The binder covers a largely hydrophobic patch where helices meet beta strands on a SulA-like SOS-response cell division inhibitor from Idiomarina. The structures and binding effects described here all come from computation, not from measurement.

Target sequence: MQTKLQTLIQQGLVWHGQVTDNQTATLSSGFSSLDTALGGGWQYPGLHEWQLQTPFSEQALLLPLIQHAVQQKLSVFWVNPPAWLSAAGLHHYGLNESMQVVVQTSAEKAAWAFEQILQTKNALALGWFAQKETTAQSVRRWYKAAQTGQMGVVLSEPALNEEARAYSNRVRLKLGESGVTLDILKRKVGWPLEGVVLN

Starting antibody Fv: VH: EVQLVESGGGLVQPGGSLRLSCAASGFRFSLYFMSWVRQAPGKGLEWVSLIGLSDISTYYADSVKGRFTISRDNSKNTLYLQMNSLRAEDTAVYYCARDNQPVVLTGLGVWGQGTLVTVSS VL: DIQMTQSPSSLSASVGDRVTITCQASQDISKDLNWYQQKPGKAPKLLIYDAKKLQTGVPSRFSGSGSGTDFTFTISSLQPEDIATYYCQQDGPFPFTFGQGTKVEIK

Computed backbone of the complex, before any changes:
């Protein structure tokens, strides 16, 4: 077992050029190209930003993530999800009332609620925030909160200013006819990468 | 059907300790922020402490910070208040209260009937 | 700490009267203000949250308004069962704070 793990780390180290040992696990994105680019997947625990250049583009990344949550018996917290998700879409992911909590509140209260959820074990936190609500201070608080809990995803419109934020990974999604492509604006292990195609 | 029941109040000497419990039923306890609020005899309401969805996030009034510890056991649907170094001014009815809505702060929508703590020589 | 100042400290009114209680915060608390009713010997009961939102099961004669620092609680037509002490409370910045209370009596 130790030899297998060391081999995988060495391949990752060569790929990324820098790694502290397995201090942070990863959760597969469901796409091998994205997993390779992220160094195995979404870091867990961690906080990730999905910038939605194309409407509804988050569906492609949400579906594998929610399937993992179902398998792990995680509670999924939806903070201010868009109307199309809160209406009928939640049944599409196979979640019942006991596995999910929908939080609909003002923007000012949502940030604090999101922080509290990120500190909760066995939780996946998904939060829709406008870019103006994702201040450097709020994101630092969320990032710190996530380190004691599970994983969080912040979903927002594309940033006009690419100001630094304490996310583990920052991606920008575009949905086209042949699927989702994305740019990795920031990744925990490696340099930014454009044009990742999800297959 | 939603109920909060406090217990553990009583008479204690200054400098003593007391632990209050609040048994919750009829709702998903782990989804709600919980507070302790106290009321000295003949006086108004004073917020004492709030706990987040787990023991990680705790907040205290300045008058009790360092002496009181709020905690919760989500598997037992129970909220606690450990009160140390008690003073005469801590004499009050202590209420357990639940926030009105899950996961957000929108007022204290559910209250217990309170438990009396008397700190006297 | 934010101080909450209620006015008046007590009042007497007749059944059917319009009753108004004010609450002033020492600094801007946006809409993070709640109103509670407490009858003698009973636990408080939430009536209004987020300055103006009526709690489920609360009669429509109760209402709240205001934002920032100045808030108002109104009973449009006082009923005998409304004899109580009323408290405002801010739940914006920690620590949360209550007003001193307003005792409402029937003449």
């Amino acid at each position: 077992m130790q030899t297998k793990l060391q081999t995988l780390i060495q391949q990752g180290l060569v790929w990324h050029g820098q790694v502290t040992d397995n201090q942070t696990a990863t959760l597969s994105s469901g796409f091998s190209s994205l997993d390779t680019a992220l160094g195995g997947g979404w870091q867990y625990p961690g906080l990730h930003e999905w910038q939605l250049q194309t409407p509804f583009s988050e569906q492609a990344l949400l579906l594998p993530l929610i399937q993992h949550a179902v398998q792990q018996k995680l509670s999924v917290f939806w903070v201010n999800p868009p109307a199309w998700l809160s209406a009928a879409g939640l049944h599409h992911y196979g979640l019942n009332e006991s596995m999910q909590v929908v939080v609909q509140t003002s923007a000012e209260k949502a940030a604090w609620a999101f922080e509290q959820i990120l500190q909760t074990k066995n939780a996946l936190a998904l939060g829709w925030f406008a870019q103006k609500e994702t201040t450097a201070q709020s994101v630092r608080r969320w990032y710190k909160a996530a380190q004691t809990g599970q994983m969080g995803v912040v979903l927002s419109e594309p940033a006009l200013n690419e100001e630094a934020r304490a996310y583990s990974n920052r991606v920008r999604l575009k949905l086209g006819e042949s699927g989702v492509t994305l740019d990795i604006l920031k990744r925990k292990v490696g340099w930014p990468l454009e044009g990742v195609v999800l297959n | 059907e939603v109920q909060l029941v406090e217990s553990g109040g009583g008479l204690v000497q200054p400098g003593g300790s007391l632990r209050l419990s609040c048994a919750a039923s009829g709702f998903r306890f782990s989804l709600y922020f919980m507070s302790w609020v106290r009321q000295a005899p003949g006086k108004g309401l004073e917020w004492v402490s709030l706990i987040g969805l787990s023991d990680i996030s705790t907040y205290y009034a300045d008058s009790v910070k360092g002496r009181f510890t709020i905690s919760r056991d989500n598997s037992k649907n129970t909220l606690y208040l450990q009160m140390n170094s008690l003073r005469a001014e801590d004499t009050a009815v202590y209420y357990c209260a639940r926030d009105n809505q899950p996961v957000v702060l929108t007022g204290l929508g559910v209250w217990g009937q309170g438990t009396l703590v008397t700190v006297s020589s | 700490d934010i101080q909450m100042t209620q006015s008046p400290s007590s009042l007497s009114a007749s059944v059917g009267d319009r009753v108004t209680i004010t609450c002033q915060a020492s600094q801007d608390i946006s809409k993070d203000l709640n109103w509670y009713q407490q009858k003698p010997g009973k636990a408080p009961k939430l009536l209004i949250y987020d300055a103006k939102k009526l709690q489920t099961g609360v009669p429509s004669r109760f209402s709240g308004s205001g934002s920032g620092t100045d808030f108002t609680f109104t009973i449009s037509s006082l009923q005998p069962e409304d004899i109580a002490t009323y408290y405002c409370q801010q739940d914006g910045p920690f620590p949360f704070t209550f007003g001193q209370g307003t005792k409402v009596e029937i003449k």

H: and L: mark the binder's heavy and light chains, numbered sequentially rather than by an antibody scheme. Unprefixed residues belong to the target. The parent is the best design so far.

The first mutant combines H:p.Leu50Val, H:p.Val103Ser and H:p.Leu105Gly. H:Leu50 grazes Trp112, while in CDR-H3, H:Val103 packs against Val103, Ala113 and Ile117, and H:Leu105 lies on Trp112 with its backbone hydrogen-bonded to Lys109. My read on the prediction is a large loss in affinity. No reliable binding pose emerges, plausibly because so much hydrophobic surface disappears at once.

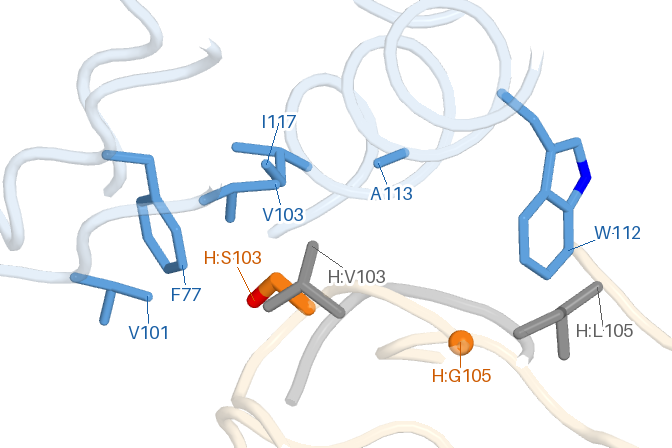
H:p.Val103Ser and H:p.Leu105Gly near Phe77, Val103, Trp112 and Ile117, with old side chains gray, new ones orange and target residues blue. Each close-up shows one of several predicted models, with close polar atoms joined by dashes; the discussion ignores those that don't recur across predictions.

Next come H:p.Leu53Asp, H:p.Ser57Gln and H:p.Leu105Val. In CDR-H2, H:Leu53 brushes Gln116 and Thr120, and H:Ser57 hydrogen-bonds to Gln116 and Gln119; H:Leu105 contacts Lys109 and Trp112. The predicted affinity trails the parent's by a wide margin. Again the pose is uncertain. Burying an aspartate could be costly, but the three effects cannot be separated.

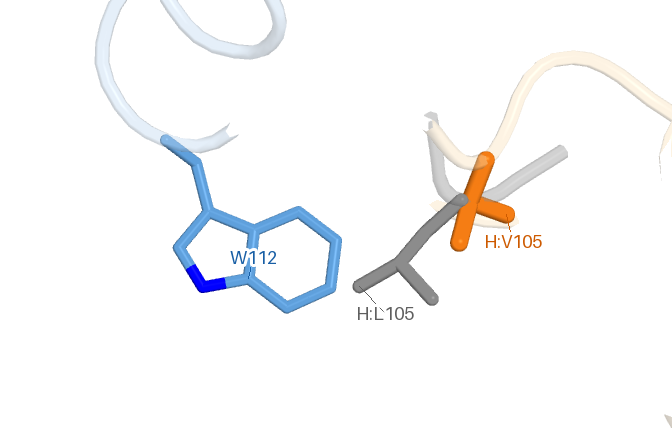
H:p.Leu105Val beside Trp112.

H:p.Ile56Val shortens a CDR-H2 side chain resting against Gln119. Here the computed binding verdict is neutral. Valine keeps the contact, suggesting that the extra carbon contributes little.

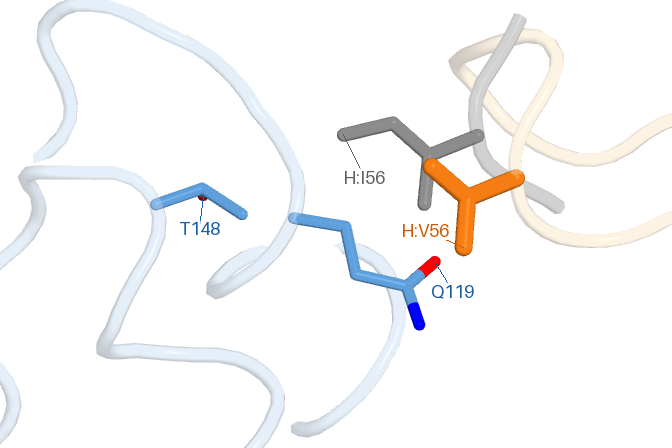
H:p.Ile56Val with Gln119 and Thr148.

Now take H:p.Phe33Ile, H:p.Ser57Asn and H:p.Tyr59Gln. Both aromatic rings lean on Trp112, H:Phe33 also touches Gln116, and H:Ser57 bonds to Gln116 and Gln119. If these mutations are made, the binder is expected to bind about equally well. H:Ile33 still meets Trp112, though H:Gln59 and L:Phe94 do not. H:Asn57 preserves both hydrogen bonds and adds packing on Gln116, perhaps offsetting those losses.

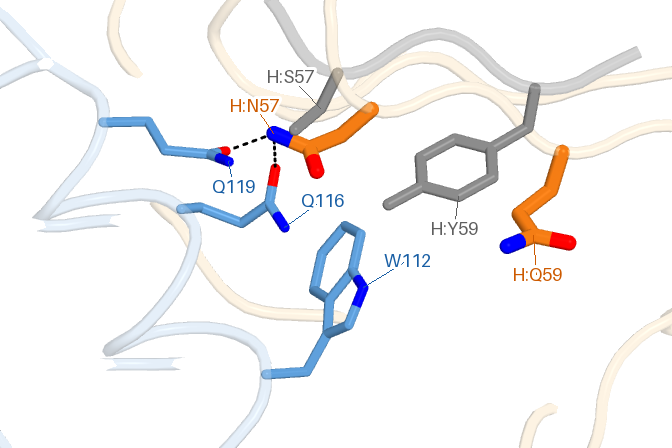
H:p.Ser57Asn and H:p.Tyr59Gln with Trp112, Gln116 and Gln119.

Consider H:p.Leu31Tyr, H:p.Phe33Leu and H:p.Thr106Lys. In CDR-H1, H:Leu31 sits on Phe77 and Val101, and H:Phe33 on Trp112 and Gln116; H:Thr106 only skims Lys109. Predicted affinity is greatly raised, and this mutant becomes the parent. H:Tyr31 keeps leucine's contacts, packs against Ser75, and hydrogen-bonds to Ser75 and the Ser98 backbone. H:Leu33 retains Trp112, H:Lys106 grazes Thr105, and H:Arg28, H:Leu53 and H:Pro102 gain packing. Tyrosine suits a greasy patch with a polar rim, although its share of the gain is not isolated.

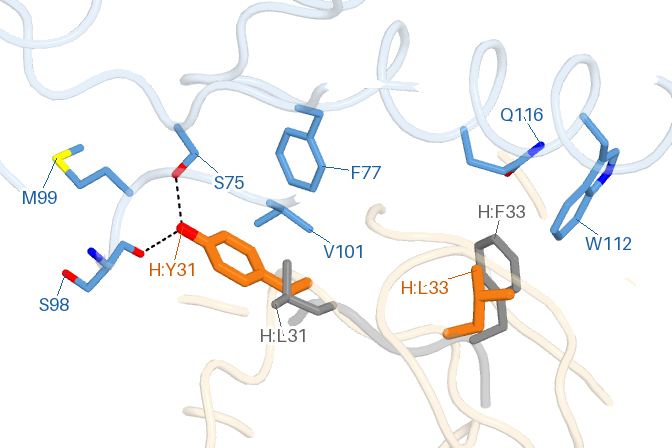
H:p.Leu31Tyr and H:p.Phe33Leu with Ser75, Phe77, Ser98, Val101 and Trp112.

H:p.Tyr31Lys, H:p.Leu53Met and H:p.Val103Lys replace that tyrosine, a leucine touching Gln116 and Ile117, and a valine nestled among Phe77, Val103, Ala113 and Ile117. Computationally, this mutant binds far less favorably than the parent. The pose shifts: H:Lys31 has no stable contact, H:Lys103 moves to Thr120, and H:Met53 keeps Gln116 but loses Ile117. The hydrophobic patch probably cannot repay the cost of stripping water from charged side chains.

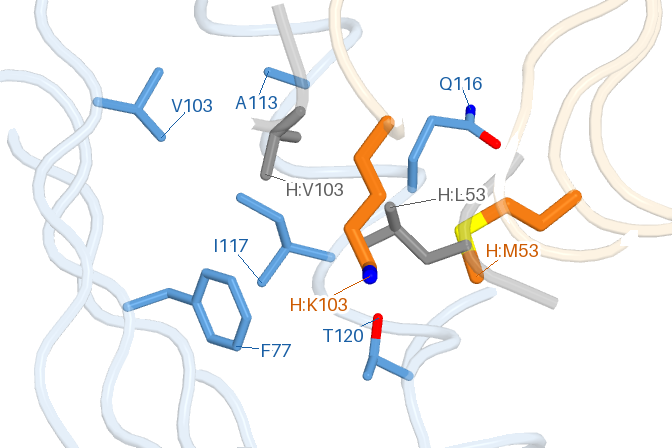
H:p.Val103Lys and H:p.Leu53Met with Phe77, Val103, Gln116, Ile117 and Thr120.

Another mutant carries H:p.Tyr31Arg, L:p.Asp32Glu and L:p.Asp91Ser. The tyrosine spans Ser75, Phe77, Ser98 and Val101, and both light-chain aspartates form salt bridges with Lys109. I read the prediction as a steep drop in affinity. H:Arg31 reproduces most of tyrosine's contacts, but both salt bridges vanish, even though glutamate keeps the negative charge. Leaving Lys109 without these partners is a likely cause.

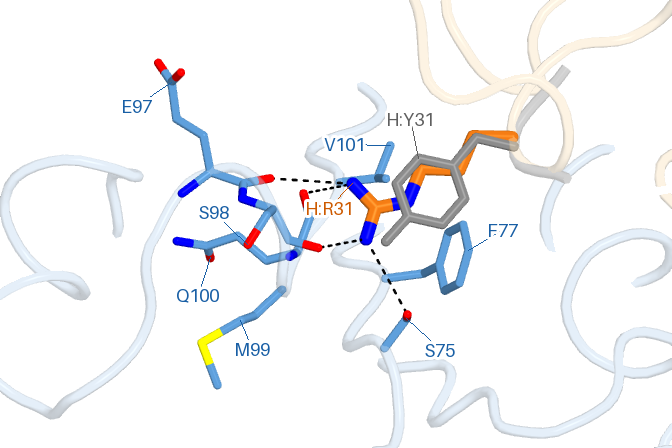
H:p.Tyr31Arg with Ser75, Phe77, Ser98 and Val101.

H:p.Arg28Thr removes a CDR-H1 arginine that packs against Ser98 and hydrogen-bonds to it. The modelled affinity roughly equals the parent's, so the parent stays. Threonine makes no lasting contact, which suggests that these peripheral bonds are worth little more than bonds to water.

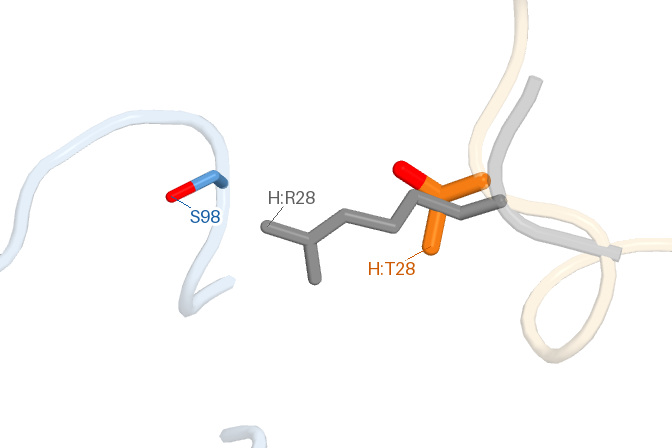
H:p.Arg28Thr beside Ser98.

H:p.Asp99Ser, H:p.Gln101Glu and L:p.Lys31Tyr alter two CDR-H3 residues and one in CDR-L1, none in steady contact with the target. The predicted verdict on this trio is favorable, and all three are carried forward. The new residues make no steady contact either. H:Lys106 gains a hydrogen bond to the Gln104 backbone, while H:Leu105 loses Lys109 and Trp112, and L:Phe94 loses Trp112. These contacts do not explain the improvement.

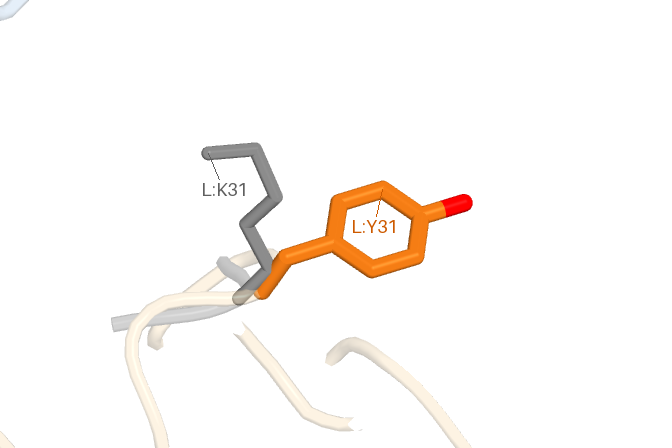
L:p.Lys31Tyr, with no target residue near enough to be drawn.

H:p.Arg28Thr returns in this new parent, where the arginine bonds to the Ser98 backbone. With this mutation, the binder should bind about as well as before, according to the model. Threonine again loses the contact, so the bond appears dispensable in both backgrounds.

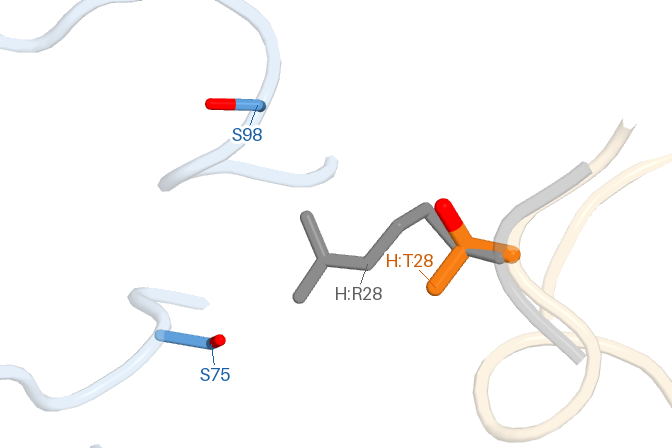
H:p.Arg28Thr with Ser75 and Ser98.

Consider H:p.Leu53Thr, where leucine packs against Gln116 and Ile117. Computed affinity is neither clearly raised nor lowered. Threonine hydrogen-bonds to Thr120 and the Gln116 backbone, and H:Leu105 regains its bond to Lys109, but H:Val103 loses Val103 and Ala113. Polar gains seem to balance lost packing, and leucine stays.

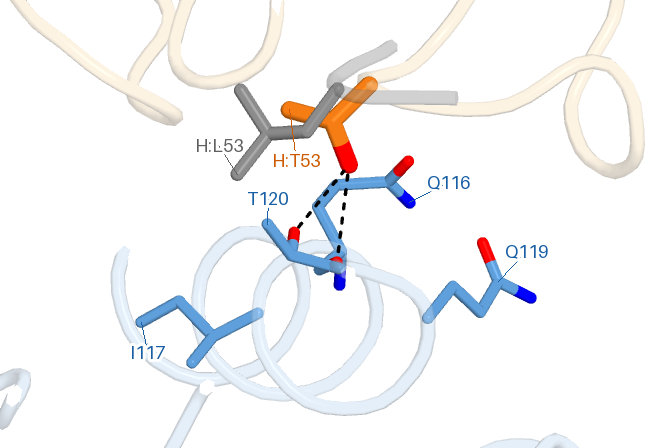
H:p.Leu53Thr with Gln116, Ile117, Gln119 and Thr120.

H:p.Arg28Leu, H:p.Pro102Tyr and H:p.Lys106Ser replace residues touching the Ser98 backbone, Val101 and the Gln104 backbone, respectively. In the computation, this mutant binds less well than the parent. H:Leu28 finds Met99 and H:Tyr102 keeps Val101, but H:Ser106 merely brushes Lys109. Losing the Gln104 bond or proline's stiffness may outweigh the contacts that H:Leu105 and L:Phe94 recover.

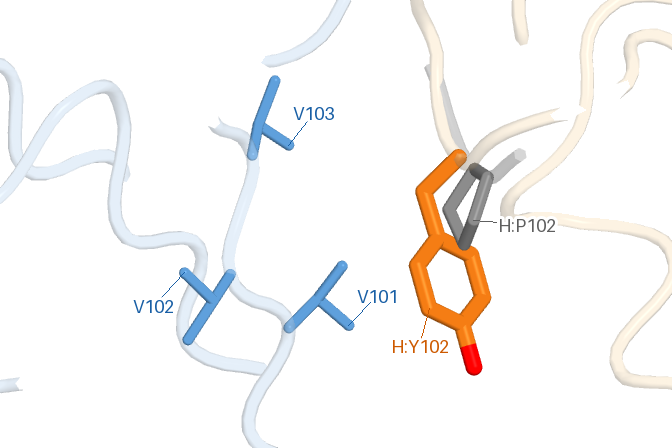
H:p.Pro102Tyr with Val101, Val102 and Val103.

Next are H:p.Tyr31Leu, H:p.Leu53Ile and H:p.Pro102Thr. The tyrosine bonds to Ser75 and Ser98 while covering Phe77 and Val101, the leucine meets Gln116 and Ile117, and the proline rests on Val101. My read on the model is a loss in affinity. H:Leu31 keeps only the hydrophobic contacts, H:Ile53 misses Ile117, and H:Thr102 scarcely reaches Val101 and Val102. Each thins the interface, so the cost may be shared.

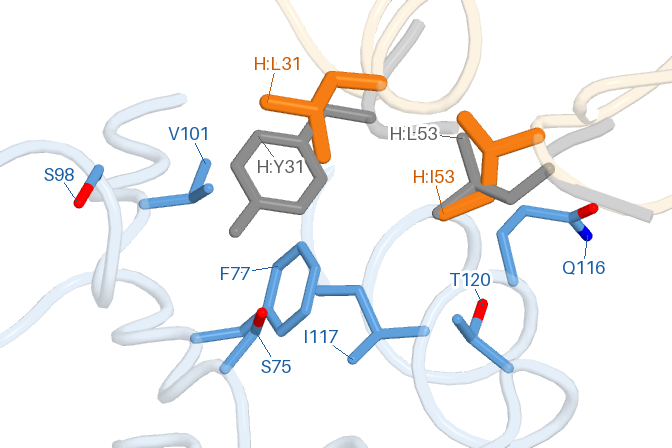
H:p.Tyr31Leu and H:p.Leu53Ile with Ser75, Phe77, Ser98, Val101, Gln116 and Ile117.

H:p.Arg28Leu, H:p.Ile56Ser and L:p.Asp32Gln change the arginine bonded to Ser98, an isoleucine lying on Gln119 and Thr148, and an aspartate paired with Lys109. The expected affinity falls short of the parent's. H:Leu28 makes no stable contact, H:Ser56 trades packing for a hydrogen bond to Gln119, and L:Gln32 touches Lys109 without a salt bridge. Since the arginine seems dispensable, the lost charge pair and packing are the likelier causes.

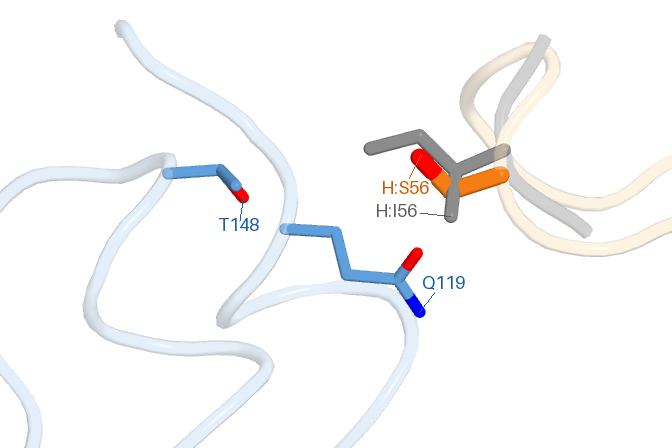
H:p.Ile56Ser with Gln119 and Thr148.

H:p.Gly52Asn adds a side chain where CDR-H2 lightly touches Gln116. The modelled verdict is strongly unfavorable. Asparagine hydrogen-bonds to Gln116 and Gln119, but H:Leu53 loses its packing on Gln116, H:Ser57 its bond to Gln116, and H:Tyr59 its bond to Trp112. The new side chain probably crowds its neighbors or distorts the loop, showing how added hydrogen bonds can cost more than they bring.

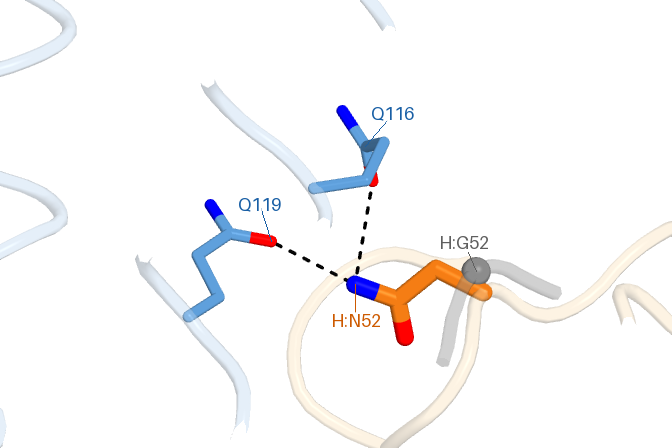
H:p.Gly52Asn with Gln116 and Gln119.

H:p.Leu105Pro replaces a CDR-H3 leucine that has no steady target contact in the current parent. If this mutation is made, the binder is predicted to bind better, and it is kept. Proline packs against Lys109 and Trp112 and restores the backbone hydrogen bond to Lys109. H:Val104 gains packing on Val103 and Lys109, and L:Asp32 on Lys109. The ring may hold the loop in its binding shape, which the glycine and valine in earlier combinations would do less well.

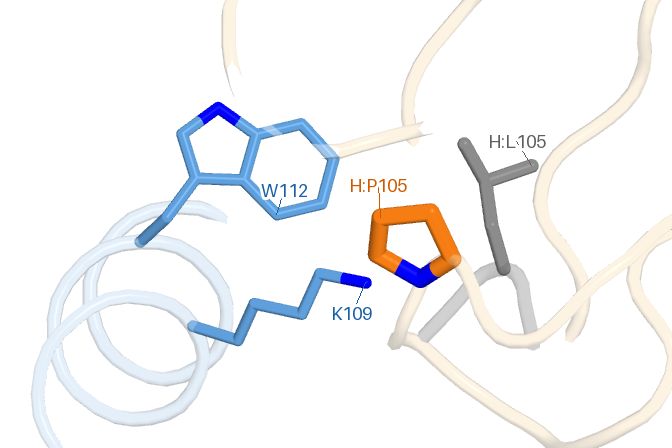
H:p.Leu105Pro with Lys109 and Trp112.

The best design overall carries H:p.Leu31Tyr, H:p.Phe33Leu, H:p.Asp99Ser, H:p.Gln101Glu, H:p.Leu105Pro, H:p.Thr106Lys and L:p.Lys31Tyr. It has a confidently modelled interface and is predicted to bind far better than the starting antibody.

Final sequence: VH: EVQLVESGGGLVQPGGSLRLSCAASGFRFSYYLMSWVRQAPGKGLEWVSLIGLSDISTYYADSVKGRFTISRDNSKNTLYLQMNSLRAEDTAVYYCARSNEPVVPKGLGVWGQGTLVTVSS VL: DIQMTQSPSSLSASVGDRVTITCQASQDISYDLNWYQQKPGKAPKLLIYDAKKLQTGVPSRFSGSGSGTDFTFTISSLQPEDIATYYCQQDGPFPFTFGQGTKVEIK

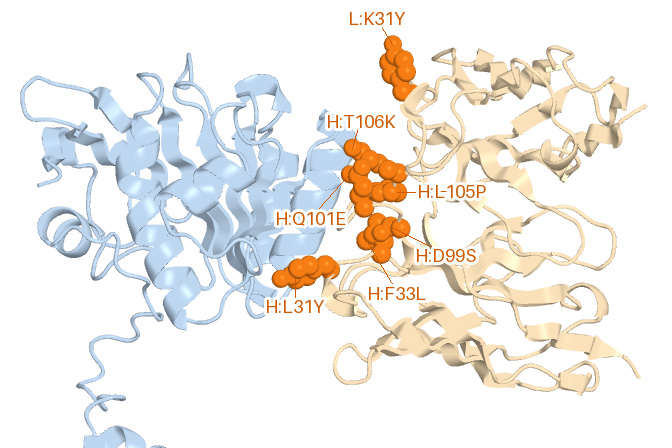
The whole final complex, with the target pale blue, the binder pale orange and side chains that differ from the start as orange spheres.

The predictions favor a hydrophobic center with well-placed polar partners around it. H:Val103 fits the patch formed by Phe77, Val103, Ala113 and Ile117, flanked by H:Pro102 and H:Val104. Tyrosine at H:31 covers Phe77 and Val101 while bonding to Ser75. Trp112 is met by nonpolar or aromatic side chains at H:33, H:50, H:59, H:105 and L:94, with proline preferred to leucine at H:105. Lys109 appears to want aspartates at L:32 and L:91, while Gln116 and Gln119 suit a compact hydrogen-bonding residue at H:57, with glycine at H:52.

Threonine at H:28 or H:53 and valine at H:56 are tolerated. The predictions argue against asparagine at H:52 and, on evidence from combined mutations, against putting charge into the hydrophobic patch, stripping nonpolar side chains from CDR-H3, or breaking the salt bridges to Lys109.